Student: The target is an NYN domain-containing protein from an unclassified Hydrogenophaga.

Target sequence: MPKLAHKQQKLAVLIDAENVRHLNLRAILQRAACYGTLLVKRAYADWSLAKMRDYRNVLYENAIEAMQVVSYAKGKNAADIALCLNAMDLVHTGHFDGVCLVSSDSDLTHLALRLRQEGVRVYGFGERQTPRGFVMACSSFIYTDGLGLAKRSHGSA

Starting minibinder: MRLSRAERRRRRLRRTARFILFLIARALGIGPDFDPERFRRNPRVRAFLRFLSPELRREFLRLVR

A model of the two together, with the target as the first chain:
Amino acid sequence: MPKLAHKQQKLAVLIDAENVRHLNLRAILQRAACYGTLLVKRAYADWSLAKMRDYRNVLYENAIEAMQVVSYAKGKNAADIALCLNAMDLVHTGHFDGVCLVSSDSDLTHLALRLRQEGVRVYGFGERQTPRGFVMACSSFIYTDGLGLAKRSHGSA
Amino acid sequence: MRLSRAERRRRRLRRTARFILFLIARALGIGPDFDPERFRRNPRVRAFLRFLSPELRREFLRLVR
């Protein structure tokens, strides 16, 4: 829940789509919007892979820009590296007060620490298995387990 | 914070380029004693540069001369 004074924050949402469930994305974006205005929404993956099919629909529905990852990078780092490079480029525009990093990958720990050194707030989103280092590197961390399947409580009795 | 806006931006640009170099080198398994010419000609390095604005790309290339 953002404080009253922080509703005007300008945010970028950067999603490592290869390790984030597509079912969580709408709920993640809704939660991120509580921290400010989402000026940029980008998802990084090799979108040519059959396993990313369900993701493409969610991207269209939520106006998320699909960033094609170059296959020349090392495996675990392809989407992560592209995400990190774009994050640092965005920070230089001076248009963003914060960045939402959506991933459970510990490699984003270095990025989170670096962004905070630049005075940018870092809102992390990931599942319960997220390495502690990344969780601790974020300004705030939101666990996404079940978030995309959240049910309204009206059915609880 | 008495630094001019342009000077702050220039300092951040250089620090950012150094961090990008660290990220790319680490991803490609390239050690700290890399040959700058071989590094910047590497097709995989060039592919990653596509994610950078021209300003950052130029600063990155200055670092690997």

Tutor: Every structure and binding outcome here is a computed prediction, with nothing measured.

Student: What does L23A+L52M do to the binder?

Tutor: The predicted effect is negative, so the starting design remains the parent. Its Leu23 rests on target Cys84 and its Leu52 on target Leu85, but the candidate has no reliable pose. Alanine may leave a gap, or flexible methionine may fit poorly.

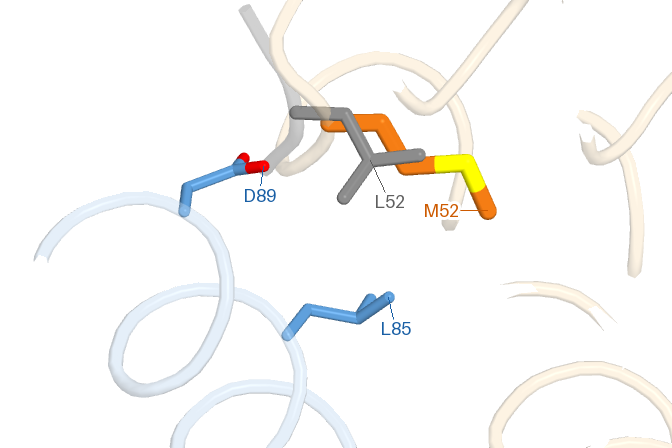
L52M near target Leu85 and Asp89, with the old side chain gray, the new one orange and target residues blue. Here and below, any dashes link polar atoms that lie close in one sampled model; some don't hold up in repeat predictions, and the text doesn't count them.

Student: And F51W?

Tutor: Also negative in the prediction. Phe51, in the binder's third helix, nestles against target Met67, Ala82 and Asn86. With tryptophan the placement becomes uncertain, perhaps because the larger ring doesn't fit.

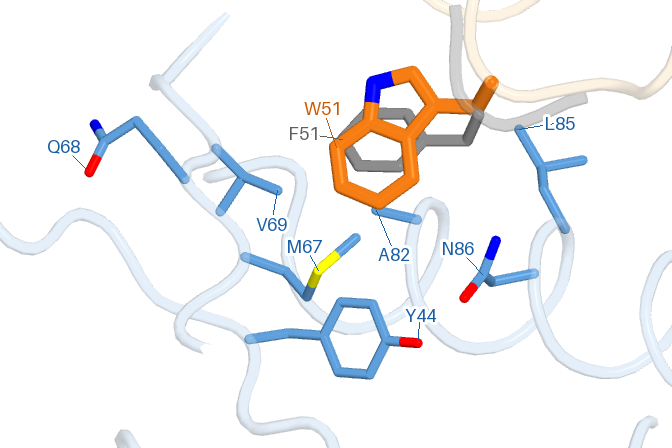
F51W with target Met67, Ala82 and Asn86.

Student: What about T16K+I24L+G29N?

Tutor: The predicted effect is strongly negative. In the binder's first helix, Thr16 touches target Met88 and His92, hydrogen-bonding to the latter, and Ile24 meets target Leu85; loop residue Gly29 has no steady partner. No dependable pose emerges. Lysine's charge may suit Met88 badly, though any of these swaps could be responsible.

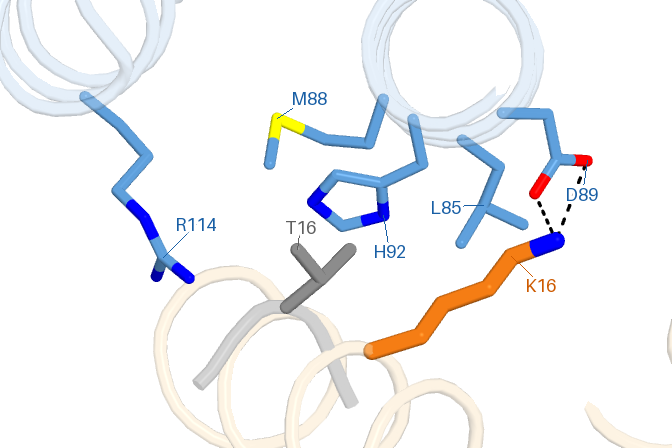
T16K near target Met88 and His92.

Student: How does R44N fare?

Tutor: Its predicted effect is positive, and it becomes the parent. Binder Asn44 lies against target Tyr72, as arginine did. Elsewhere, binder Arg9 and Thr16 lose hydrogen bonds to target His92, so the contacts don't explain the gain.

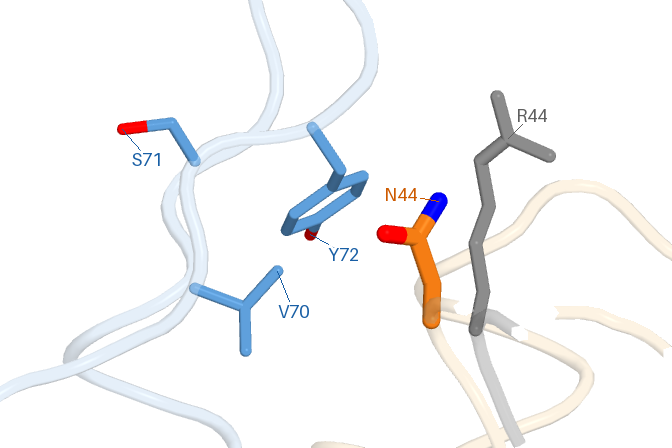
R44N beside target Tyr72.

Student: And L52I?

Tutor: Positive in the prediction, giving a new parent. In this binder loop, isoleucine keeps leucine's contact with target Leu85 and also reaches Asp89. Branching nearer the backbone may fill the space better.

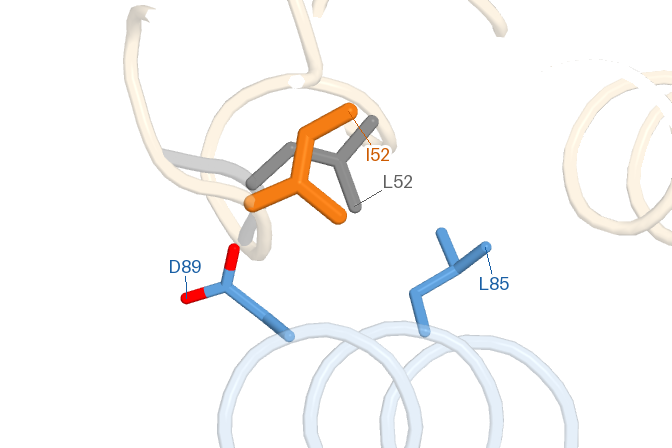
L52I with target Leu85 and Asp89.

Student: What happens with L56N?

Tutor: A large negative effect is predicted. Leu56, in the binder's fourth helix, covers target Asp89 and His92, whereas the asparagine candidate cannot be placed reliably. Polar as those neighbours are, they seem to favor a nonpolar cover.

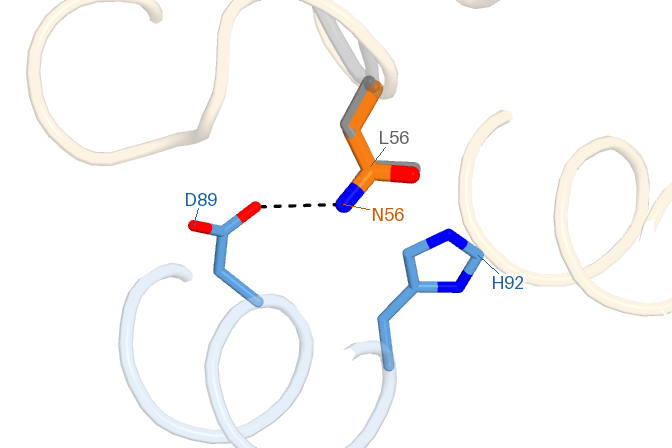
L56N near target Asp89 and His92.

Student: What about R9H+F51H?

Tutor: The pair comes out negative in the prediction. Binder Arg9 only grazes target His92, and His9 has no steady partner. Binder His51 keeps target Ala82 and a backbone hydrogen bond to Asn86 but loses Tyr44 and Met67. The smaller, more polar ring is the likelier culprit, though binder Ala27 gains contact with target Tyr72.

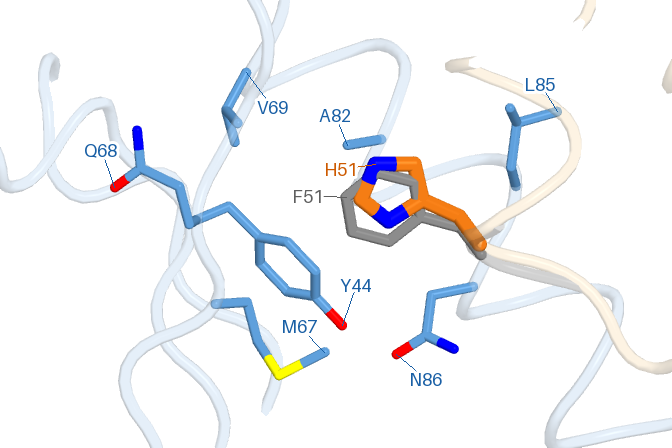
F51H with target Tyr44, Met67, Ala82 and Asn86.

Student: And L13A+T16I?

Tutor: The predicted effect is positive, and both swaps enter the parent. Binder Ala13 largely gives up leucine's contact with target His92, while Ile16 spans Met88 and His92, where the parent's threonine meets only Met88. Binder Arg9 now touches His92, Glu55 hydrogen-bonds to it, and Arg12 trades a bond to its backbone for one to its side chain. Alanine may make room for this rearrangement, but neither swap is isolated.

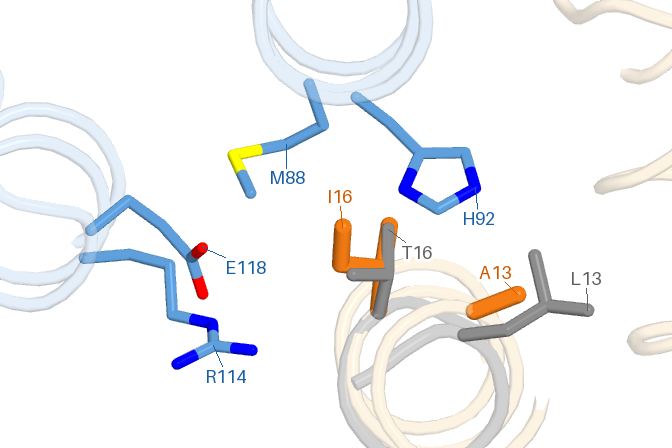
T16I and L13A with target Met88 and His92.

Student: How about N44S+F51R?

Tutor: Strongly negative, by the prediction. In this parent, Asn44 touches target Tyr72 and hydrogen-bonds to its backbone, while Phe51 sits on target Val69 and Ala82. The candidate has no trustworthy pose. Serine may be too short, and arginine would bring charge into a largely nonpolar patch.

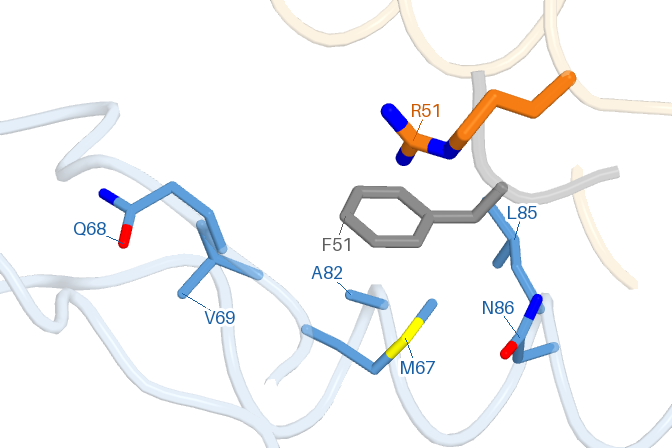
F51R, laid onto the parent's pose, near target Val69, Ala82 and Asn86.

Student: What does R15D+I20Y+L23I do?

Tutor: It has a large negative predicted effect. Binder Asp15 removes a like-charge pairing with target Arg114, yet hardly touches that residue. Binder Tyr20 keeps contact with target Leu85 and adds a hydrogen bond to its backbone, while position 23 stays marginal. Binder Arg12 loses its bond to target Val91, and Ile52 loses target Asp89. Tyrosine's bulk may unsettle the interface, though the swaps can't be separated.

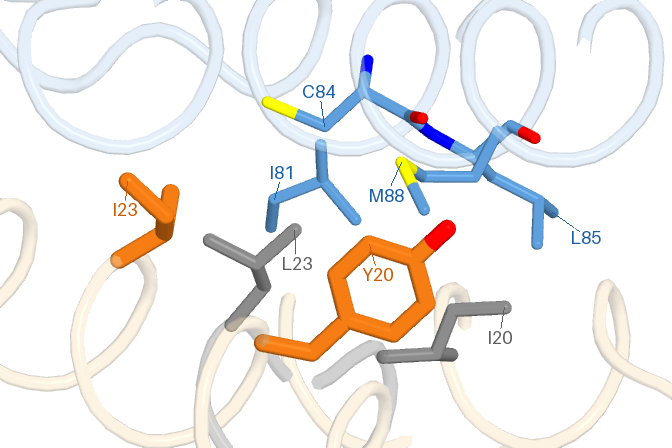
I20Y and L23I with target Ile81, Cys84, Leu85 and Met88.

Student: And I20L+I24V+F48L?

Tutor: Together they are predicted positive and form the next parent. Binder Leu20 adds target Met88 to its Leu85 contact, and Val24 keeps Leu85. Binder Leu48 holds target Ile81 and gains Ala82, giving up Tyr72, Ala78 and Leu85. Binder Leu23 settles onto target Cys84, and Phe51 onto target Tyr44 and Asn86, although binder Asn44 loses its hydrogen bond. Trimming bulk may let the helices seat more closely.

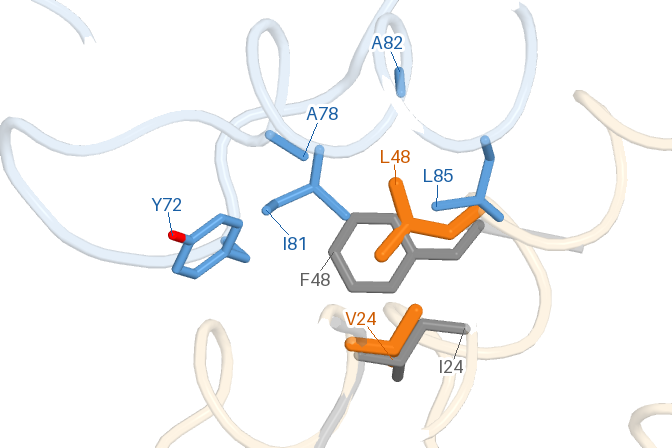
F48L and I24V with target Tyr72, Ile81, Ala82 and Leu85.

Student: What about L20F?

Tutor: The prediction is negative. Binder Phe20 touches target Leu85 and Met88 just as leucine does, so the contacts offer no explanation. Together with the tyrosine candidate, it suggests that aromatic rings fit poorly here.

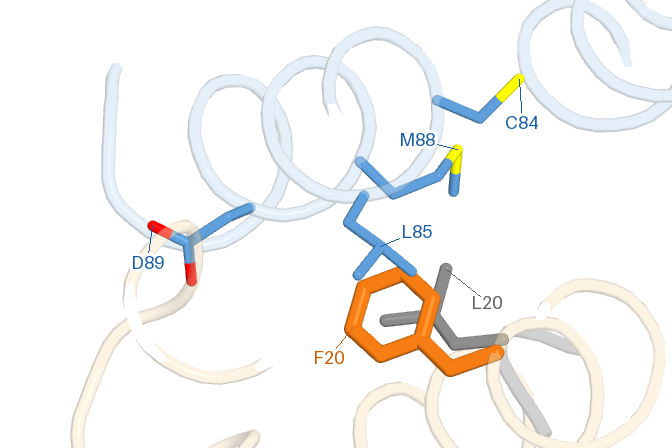
L20F with target Leu85 and Met88.

Student: And F51V?

Tutor: That swap has a negative predicted effect. Binder Val51 keeps the backbone hydrogen bond to target Asn86, but exchanges the ring's contacts with target Tyr44, Met67, Val69, Ala82 and Asn86 for Leu85. It is probably too small to fill this patch.

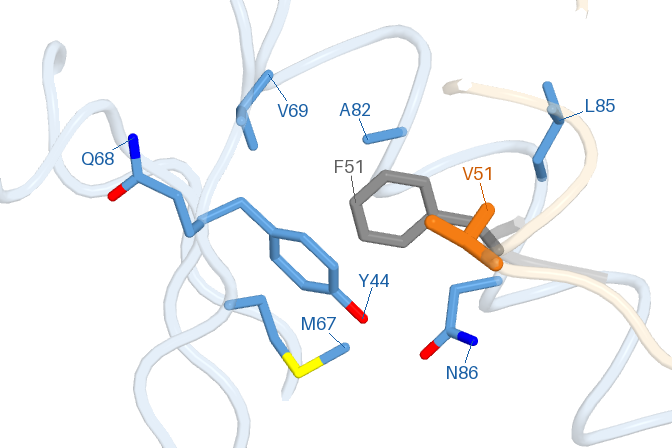
F51V with target Tyr44, Met67, Val69, Ala82, Leu85 and Asn86.

Student: How does R12V fare?

Tutor: It is predicted to be negative. Binder Arg12 forms a salt bridge with target Glu118 and hydrogen-bonds to His92 and the Val91 backbone. Valine merely rests against His92, so the lost polar links are the likely cost.

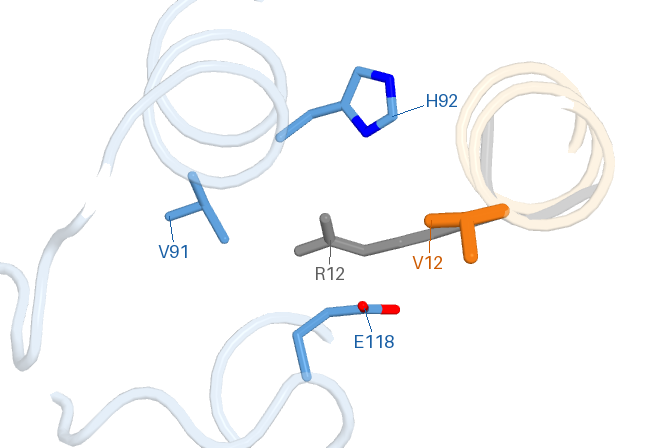
R12V with target Val91, His92 and Glu118.

Student: What about R9W+L23N+L56R?

Tutor: The predicted effect is heavily negative. The parent's Arg9 touches target His92, its Leu23 meets Cys84, and its Leu56 covers Asp89 and His92. The candidate's placement is unreliable. Arginine could in principle pair with Asp89, but replacing both leucines with polar residues may cost more, and tryptophan's part is unclear.

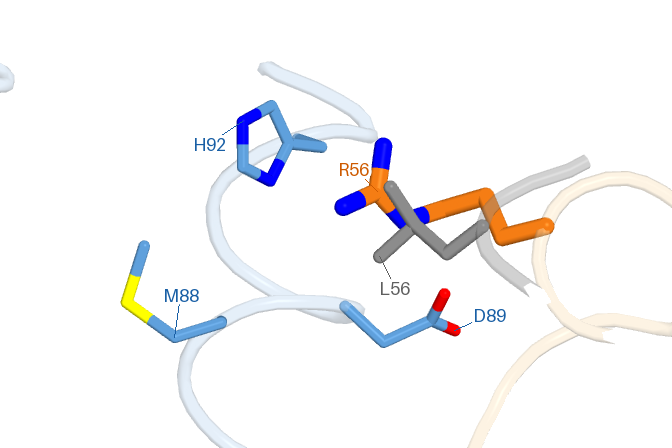
L56R near target Met88, Asp89 and His92.

Student: And R12H+R15Q+L49Y?

Tutor: Here the prediction is strongly negative. Binder His12 hydrogen-bonds to target His92 and Glu118, but loses the salt bridge and the Val91 bond. Binder Gln15 removes the like charge near target Arg114, and Tyr49 loses leucine's faint touch on target Leu85. Binder Val24 also leaves Leu85, and Phe51 loosens against target Asn86, while Arg50 gains a bond to the target's Gln68 backbone. The missing salt bridge plausibly contributes, as with R12V.

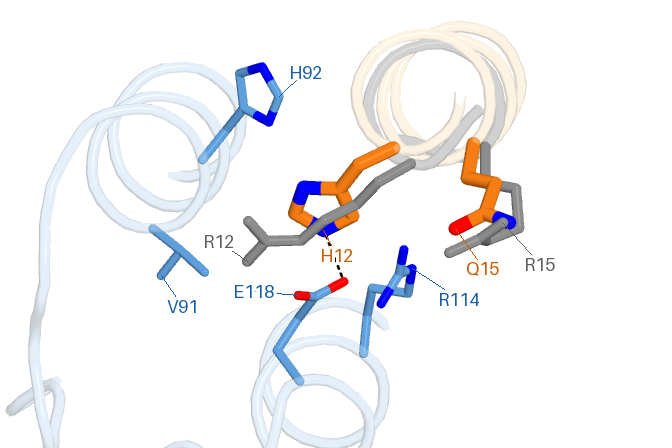
R12H and R15Q with target Val91, His92, Arg114 and Glu118.

Student: Which design is best overall?

Tutor: The one carrying L13A+T16I+I20L+I24V+R44N+F48L+L52I. It is predicted to be far better than the start, with a confidently modelled interface.

Final sequence: MRLSRAERRRRRARRIARFLLFLVARALGIGPDFDPERFRRNPNVRALLRFISPELRREFLRLVR

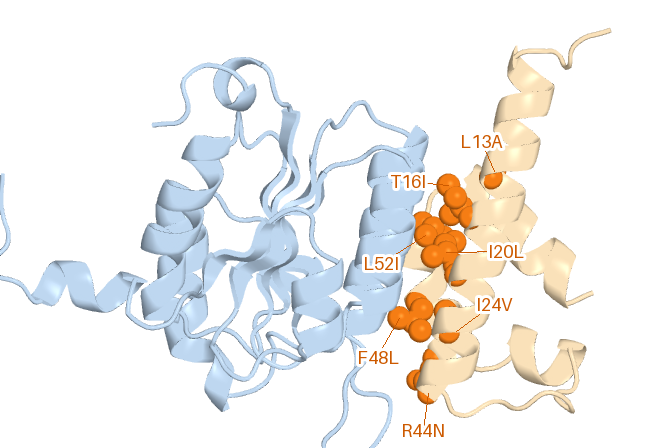
The final complex, with the target pale blue, the binder pale orange and side chains that differ from the start as orange spheres.

Student: What does this target want from a binder?

Tutor: The predictions favor aliphatic side chains along the target helix bearing Ile81, Leu85 and Met88. The binder supplies Ile16, Leu20, Leu23, Val24 and Leu48, several of them supported only by combined swaps, with Ile52 and Leu56 covering the stretch to target Asp89 and His92. Binder position 51 favors phenylalanine over everything else tried, and position 44 favors asparagine over arginine beside target Tyr72. Binder Phe19 and Phe22, both against target His110, are untested.

At the polar edge, the predictions favor binder Arg12 for its reach to target Val91, His92 and Glu118, while binder Ser53 and Glu55 hydrogen-bond to target Asp89 and His92 respectively. They argue against aromatic rings at binder position 20, asparagine at 56 and, less certainly, polar or charged replacements at 16 and 23. Removing the like charge at position 15 is not enough to rescue either candidate that includes that change.